# Side chains at the interface of a minibinder for Protein yippee-like

The target is Protein yippee-like from Endopterygota: MREGVTNRGGVAGEGAAVARTPVKTFQAYLPPAHRTYSCIHCRAHLASHDELISKSFQGSQGRAYLFNSVVNVGCGPAEERVLLTGLHAVADIYCECCKTMLGWKYEYAFESSQKYKEGKFIIELAHMVKENGWD

The starting design is a helical minibinder of 93 residues: QDNFTLEQFEKIQAAQLLIQKLAIKMLDNPNAESEAVNKLYKDLSPAMFENIVRVIKRVEEYFRKRGQTREAKIRSLMKEKAEKLLELAKKNQ

This is the structural model for those sequences.
Amino acid sequence: MREGVTNRGGVAGEGAAVARTPVKTFQAYLPPAHRTYSCIHCRAHLASHDELISKSFQGSQGRAYLFNSVVNVGCGPAEERVLLTGLHAVADIYCECCKTMLGWKYEYAFESSQKYKEGKFIIELAHMVKENGWD
Amino acid sequence: QDNFTLEQFEKIQAAQLLIQKLAIKMLDNPNAESEAVNKLYKDLSPAMFENIVRVIKRVEEYFRKRGQTREAKIRSLMKEKAEKLLELAKKNQ
Repeated sequence: MREGVTNRGGVAGEGAAVARTPVKTFQAYLPPAHRTYSCIHCRAHLASHDELISKSFQGSQGRAYLFNSVVNVGCGPAEERVLLTGLHAVADIYCECCKTMLGWKYEYAFESSQKYKEGKFIIELAHMVKENGWD
Repeated sequence: QDNFTLEQFEKIQAAQLLIQKLAIKMLDNPNAESEAVNKLYKDLSPAMFENIVRVIKRVEEYFRKRGQTREAKIRSLMKEKAEKLLELAKKNQ
């Protein structure tokens, strides 16, 4: 399956401008025994393999995986885009730790046959590495 | 409502991609053909093609309303091919 999404949203900075530098203690951690995917740039945990729905997606940077849920991921604003499979509202997603753009979240699918993707996350393989639990 | 399995959804997307690639070629060569596209009726059910036709029609209208004539033309060509494949799939049952 291939759905091209060429729109790139840059999400700069967090509004954590404070008198003291906040400690980054809010990274969620996936269980060590789970097969995990981590951000290739900063190694923040992103998703468990147990949450993988499909490996058959495509983004602008190559192959992409569809996940039921993710951690340490922020979302930009939802925008309407015409994908191969019809009209969708999608939001670009990024790693909360390093702000690397990862892929997108399906916010709404106009076609009834595509509603299974709503609330699910695409992360492009170029932005992930396998880390814990793979052997 | 269409309750396709993931495998059926993947076949629908692959078929739509092939049909789109052919339609783009048809902009420059109206007689362009694709054996892979012509054989799709053997692998997809009529219900799957009905979904494909419905999606293409809605996307065509979306582009037409916005004056995006090239994109609308691509979808018009895709629709014509998908409708022919639907009819072949019905006969293949």

The binder meets the target mainly through helices 1 and 3. The site combines a largely hydrophobic stretch (target V82, L84, T85 and L87) with more polar patches, around target S54 and S56 and from target E111 to Y116. Target residues are always labelled as such, and all others belong to the binder.

All structures and binding effects described here are computed, not measured in a laboratory. Each round makes its substitutions in the running best and is judged against it.

## Round 1: Q13P and V59S

Q13 in helix 1 rests against target T85, and V59 in helix 3 against target V82. The Q13P/V59S variant is predicted to bind the target worse, so the start remains the running best. The variant cannot be placed reliably on the target. Proline probably disturbs the helix, and serine offers less hydrophobic surface than valine.

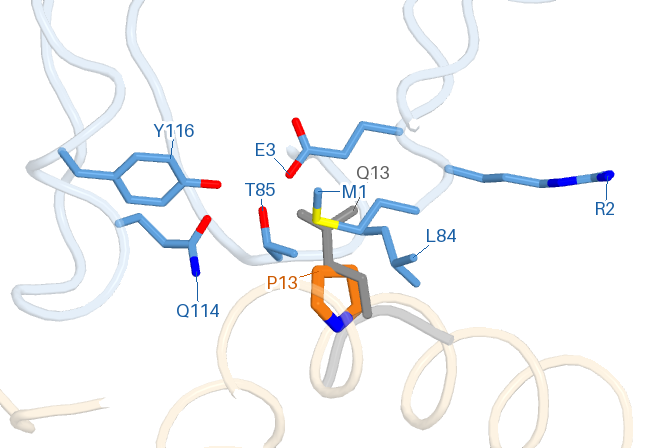
Q13P overlaid on the earlier pose, with the old side chain gray, the new one orange and target residues, including L84 and T85, blue. The close-ups each come from a single predicted structure, whose polar contacts are dashed; the description keeps to bonds found in a majority of the models.

## Round 2: F9N and Q13M

In helix 1, F9 lies against target Y116 and Q13 against target T85. The F9N/Q13M change is predicted to help binding greatly, and both substitutions are carried forward. N9 keeps the contact with target Y116 and adds a hydrogen bond to target Q114, while M13 reaches target F57. An amide suits a polar partner and flexible methionine fits well against aromatic rings, so either or both may explain the gain.

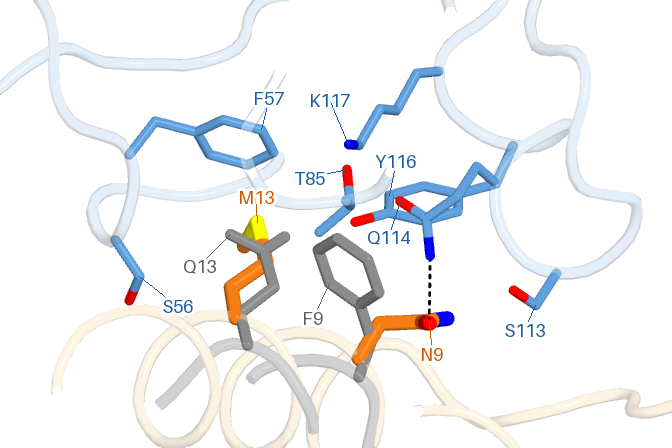
Q13M and F9N with target F57, T85, Q114 and Y116.

## Round 3: Q20F and V55F

Q20 in helix 1 touches target L84, and V55 in helix 3 sits against target T85 and E111. For the Q20F/V55F variant, the predicted affinity declines sharply, and the round 2 design stays in place. No dependable binding arrangement emerges. The rings may be too bulky, especially where compact valine sat.

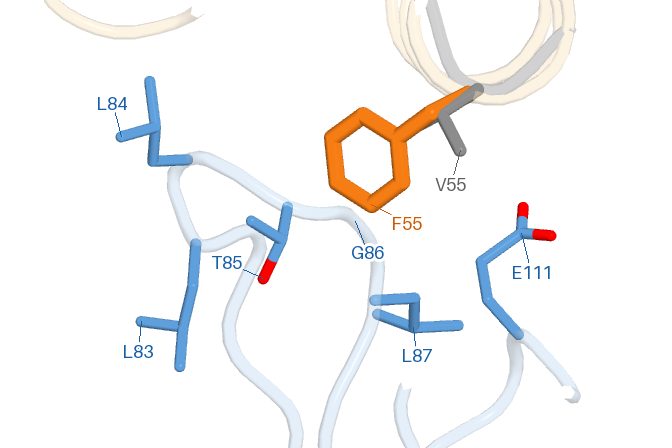
V55F overlaid on the earlier pose, near target T85, G86 and E111.

## Round 4: D2N and E10Q

D2, in the opening loop, grazes target S112 and S113. E10 in helix 1 hydrogen-bonds to target S54 and contacts target S56. The D2N/E10Q variant is expected to bind much worse and is dropped. Its position on the target is uncertain. Both substitutions keep shape but remove negative charge, suggesting that at least one carboxylate matters near these serines.

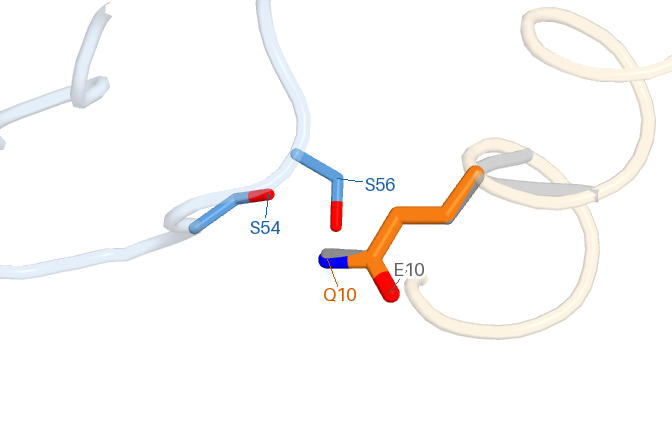
E10Q overlaid on the earlier pose, beside target S54 and S56.

## Round 5: M13V and F63Q

M13 leans on target F57, and F63 in helix 3 on target V82. The M13V/F63Q change badly hurts modelled binding and is not kept. V13 loses target F57 and only brushes target S56, L84 and T85. Q63 scarcely reaches target V82, which V59 also loses. Added packing by E10, Q16 and L17 apparently cannot make up for these hydrophobic contacts.

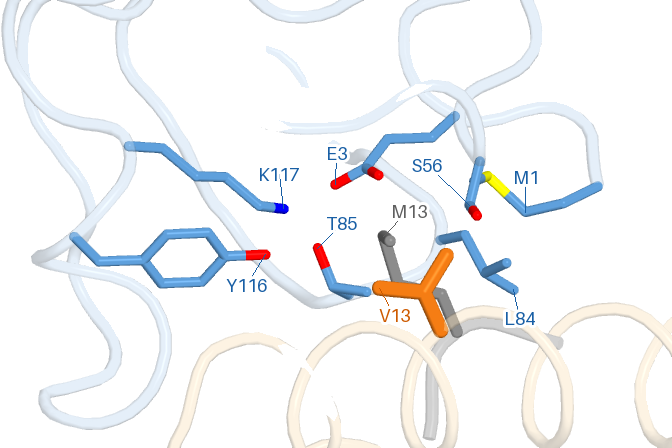
M13V with target S56, L84 and T85.

## Round 6: L6D and Q16R

In helix 1, L6 contacts target I53, while Q16 lies against target L84 and hydrogen-bonds to its backbone. For the L6D/Q16R variant, the computed affinity falls steeply, so neither substitution stays. There is no trustworthy model of the complex, but placing charges beside hydrophobic residues probably costs them favorable contact with water.

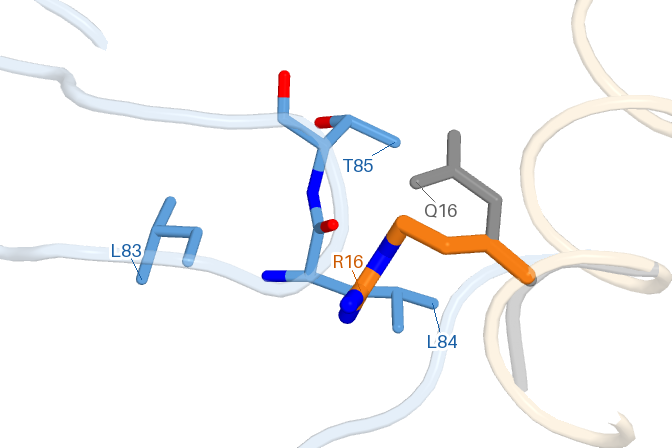
Q16R overlaid on the earlier pose, near target L83, L84 and T85.

## Round 7: M13R and F63W

M13 and F63 make nonpolar contacts with target F57 and V82, respectively. The M13R/F63W variant is predicted to bind far worse and is set aside. Its contacts cannot be assigned with confidence. Arginine may be too polar for this spot, and tryptophan may crowd its neighbors.

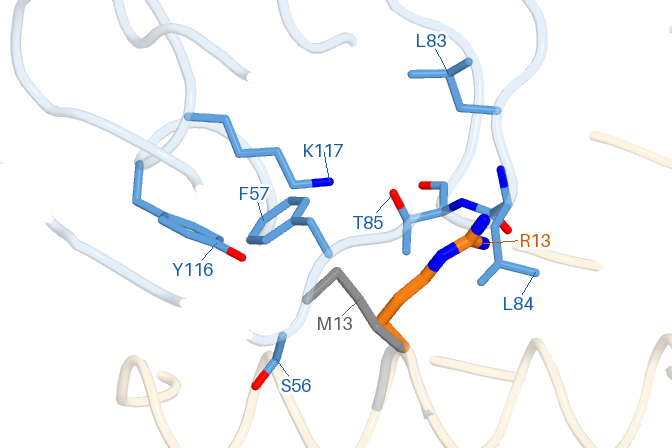
M13R overlaid on the earlier pose, among target F57, L84 and T85.

## Round 8: E10S and M13L

E10 engages target S54 and S56, and M13, a helical turn away, meets target F57. The E10S/M13L change is expected to hurt binding severely and is discarded. The binder finds no clear placement. Serine may be too short to keep glutamate's hydrogen bond, and branched leucine may fit less easily than methionine.

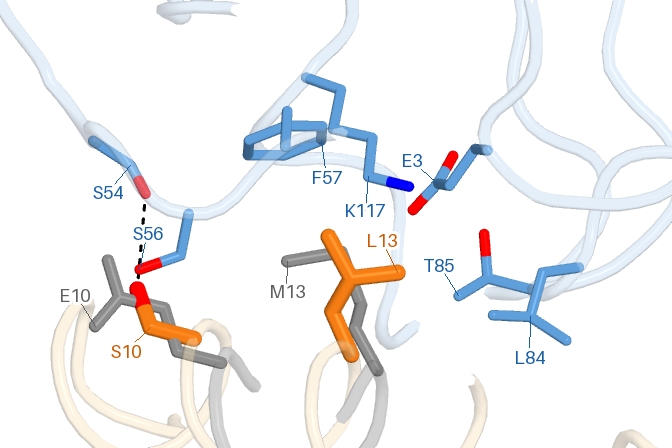
M13L and E10S with target S54, S56 and F57.

## Round 9: Q20W and N51Q

Q20 rests on target L84, and N51 in helix 3 hydrogen-bonds to target S113. For the Q20W/N51Q variant, the modelled affinity declines, leaving the running best unchanged. W20 and Q51 preserve those interactions, but F4 in the opening loop loses contact with target S113. The longer Q51 might displace it, though the contacts do not settle the cause.

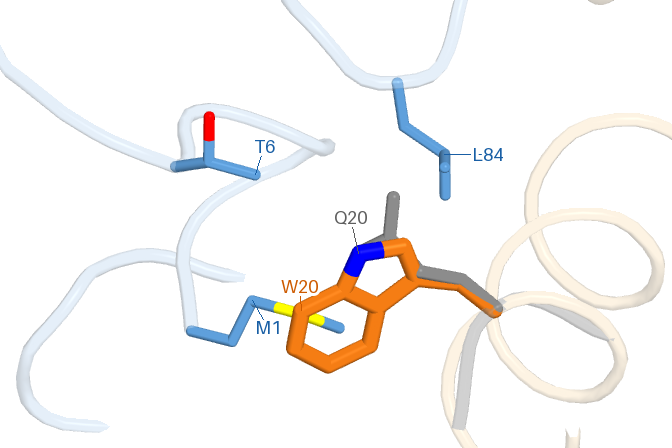
Q20W near target M1, T6 and L84, with the old binder overlaid on the new pose.

## Round 10: M13L and Q16L

M13 touches target F57, while Q16 contacts target L84 and bonds to its backbone. The M13L/Q16L variant is computed to bind worse and is not retained. L13 meets target E3 and F57, and L16 meets target L84 and T85 but cannot form the hydrogen bond. That loss, or the altered shape at position 13, may outweigh the added packing. The larger drop in round 8, which shares M13L, hints that E10S is costly.

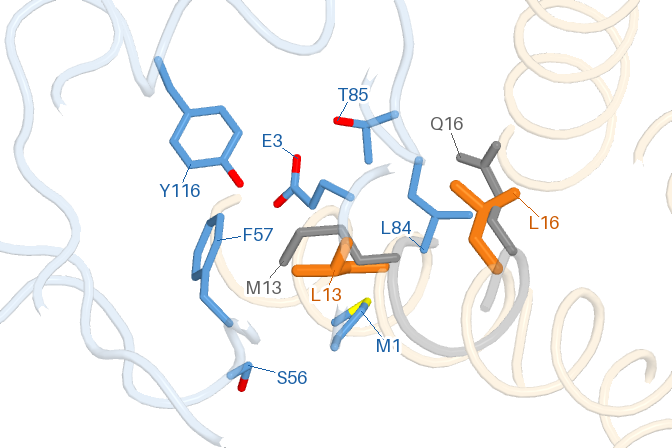
M13L and Q16L with target E3, F57, L84 and T85.

## Round 11: N9Y and Q16R

N9 hydrogen-bonds to target Q114 and touches target Y116, while Q16 holds the backbone of target L84. The N9Y/Q16R change greatly weakens predicted binding and is dropped. No reliable complex results. Q16R also appears in round 6, which casts suspicion on arginine, although it is never tested alone.

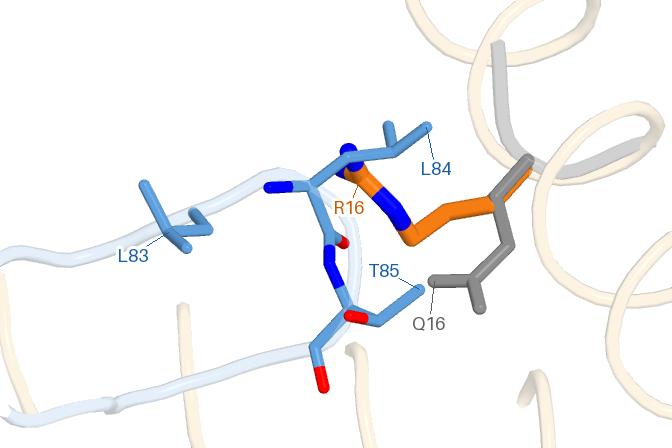
Q16R superimposed on the earlier pose, beside target L83, L84 and T85.

## Round 12: Q16H and F63Y

Q16 sits at target L84 and F63 at target V82. For the Q16H/F63Y variant, the expected affinity drops markedly, and the round 2 design remains the running best. The bound geometry is unresolved. Histidine may lack glutamine's flexible reach, and tyrosine may push a hydroxyl into nonpolar surroundings.

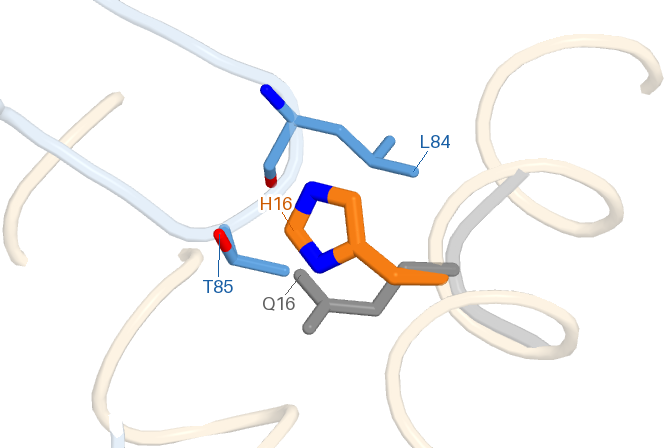
Q16H overlaid on the earlier pose, near target L84 and T85.

## Round 13: L6M and N9M

L6 lies against target I53, and N9 engages target Q114 and Y116. The L6M/N9M variant is predicted to bind worse and is not kept. M6 retains target I53, and both methionines touch target Y116, but the hydrogen bond to target Q114 disappears. Extra nonpolar contact seems a poor trade for the small amide at position 9.

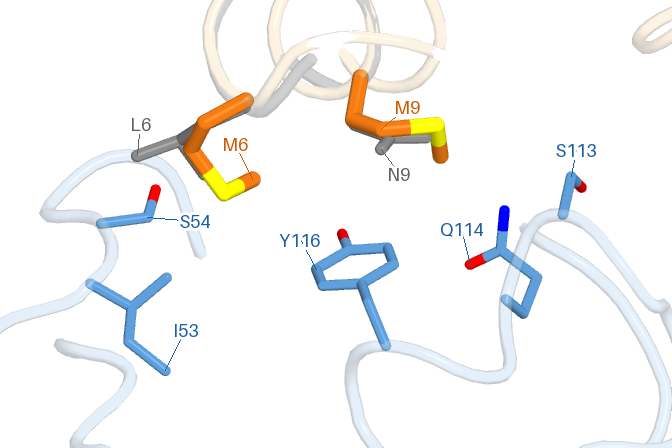
L6M and N9M near target I53, Q114 and Y116, with the old binder overlaid on the new pose.

## Round 14: N9L and V59K

N9 bonds to target Q114 beside target Y116, and V59 contacts target V82. The N9L/V59K change is computed to hurt binding heavily and is discarded. The variant has no well-defined position on the target. Leucine cannot reproduce the amide's bonding, and lysine probably brings too much length and charge to a hydrophobic spot.

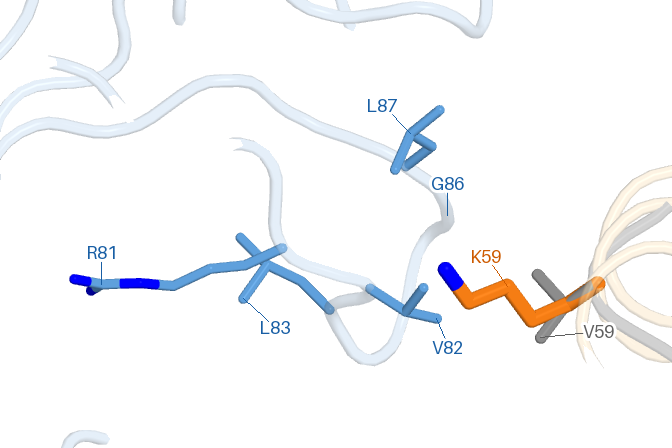
V59K overlaid on the earlier pose, near target V82, G86 and L87.

## Round 15: F4R and L17E

F4 rests against target S113, while L17 in helix 1 only skims target L84. For the F4R/L17E variant, the predicted affinity declines steeply, so both are left behind. The new contacts are too uncertain to read. Replacing hydrophobic side chains with charged ones could disturb either the interface or the binder's own fold.

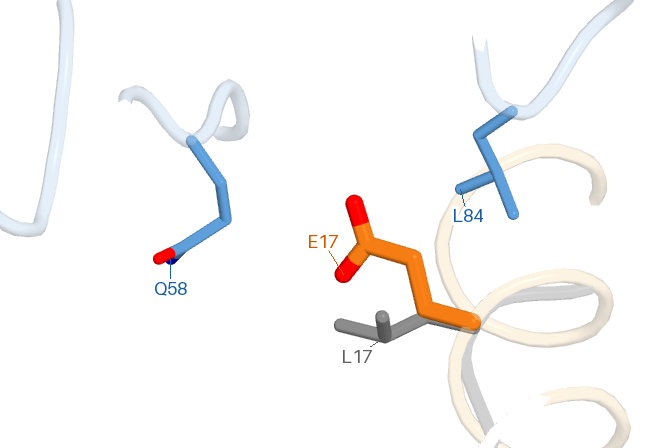
L17E overlaid on the earlier pose, near target Q58 and L84.

## Round 16: N51L and V55R

N51 hydrogen-bonds to target S113, and V55 nestles against target T85 and E111. The N51L/V55R variant is expected to bind much worse and is set aside. No convincing arrangement is found. Leucine gives up the hydrogen bond, and although arginine could in principle pair with target E111, it may not fit in valine's space.

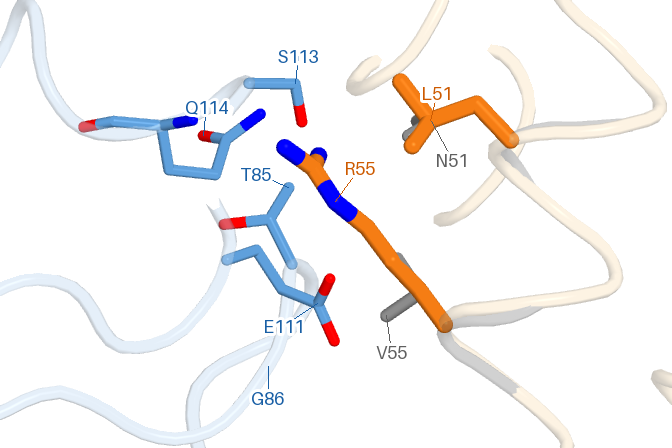
V55R and N51L overlaid on the earlier pose, near target T85, E111 and S113.

## Round 17: I56A and F63L

In helix 3, I56 has no lasting contact with the target, and F63 lies on target V82. The I56A/F63L change helps predicted binding, and both join F9N and Q13M in the running best.

A56 still makes no steady contact, and L63 only grazes target V82. Elsewhere, M13 gains contact with target S56, Q16 with target T85 and L17 with target L84. Meanwhile Q16 loses its backbone hydrogen bond, V55 leaves target T85 and V59 leaves target V82. The smaller side chains may let the helices resettle in favor of helix 1, but neither substitution can be credited alone.

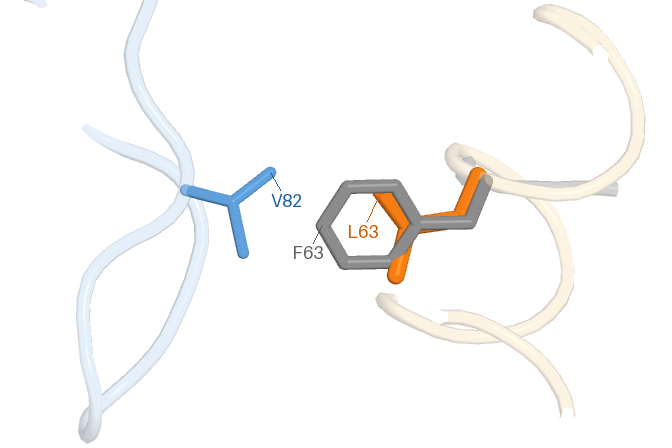
F63L beside target V82, with the old binder overlaid on the new pose.

## Round 18: D2N and E10W

D2 now hydrogen-bonds to target S112, and E10 still bonds to target S54 and touches target S56. For the D2N/E10W variant, the computed affinity falls sharply, and the round 17 design stays. N2 merely brushes target S112, S113 and Y116. W10 lies against target S56 and bonds to it instead of target S54, while R54 gains a salt bridge to target E111. As in round 4, removing the acidic pair appears costly.

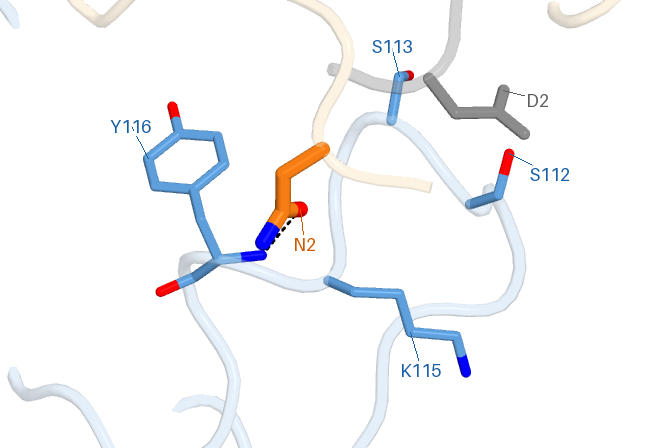
D2N near target S112, S113 and Y116, with the old binder overlaid on the new pose.

## Round 19: V55L and V59N

V55 contacts target E111, and V59 now sits against target G86. The V55L/V59N variant is predicted to bind worse and is not adopted. L55 adds target T85, while N59 touches target V82 and hydrogen-bonds to the backbone of target L83 and L84. Q16 regains its backbone bond, and L63 and M78 gain packing. However, D2 loses its bond to target S112, F4 leaves target S113 and Q16 leaves target T85. The gains may come at the expense of the opening loop.

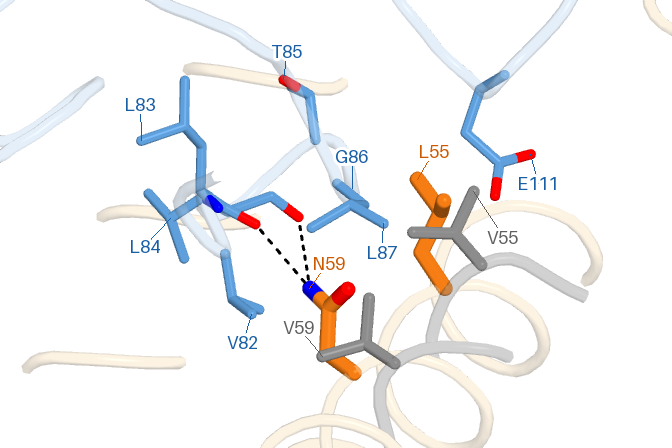
V59N and V55L with target V82, L83, L84, T85 and E111.

## What the predictions favor

The best design overall comes from round 17 and carries F9N, Q13M, I56A and F63L. It is predicted to bind far better than the start, with a confidently modelled interface.

Its sequence is: QDNFTLEQNEKIMAAQLLIQKLAIKMLDNPNAESEAVNKLYKDLSPAMFENIVRVAKRVEEYLRKRGQTREAKIRSLMKEKAEKLLELAKKNQ

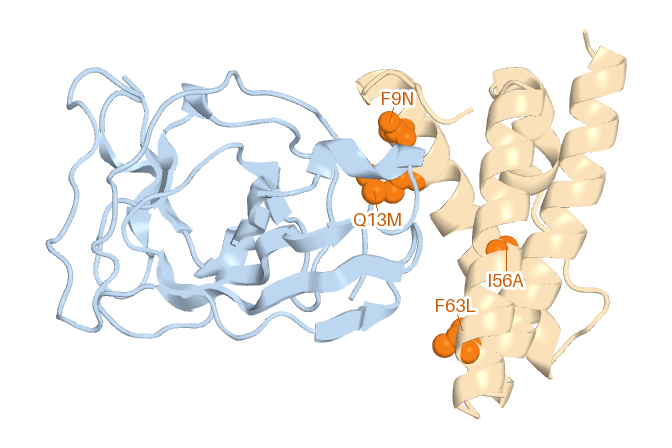
The final complex, with the target pale blue, the binder pale orange and the side chains that differ from the start as orange spheres.

Because the substitutions come in pairs, preferences at single positions are inferences. Along helix 1, the predictions favor flexible, nonpolar M13, which reaches target E3, S56, F57 and T85. Small, polar N9 sits by target Y116, L6 covers target I53, and uncharged Q16, L17 and Q20 surround target L84.

The target's serines appear to suit acidic or amide partners: D2 for target S112, E10 for target S54 and N51 for target S113, with F4 packed alongside. R58 forms a salt bridge with target E111, and R75 in helix 4 bonds to the backbone of target L83 and L84.

On helix 3, the predictions favor compact valines at 55 and 59, together with the smaller pair A56 and L63. Y62 covers target V82 and L87 and hydrogen-bonds to target E80.

They argue against proline within helix 1, new charges beside hydrophobic target residues, bulkier side chains at 20, 55 or 63, and removing the acids at 2 and 10 together. Added contacts in one place do not ensure better predicted binding, so each substitution is best judged across the whole interface.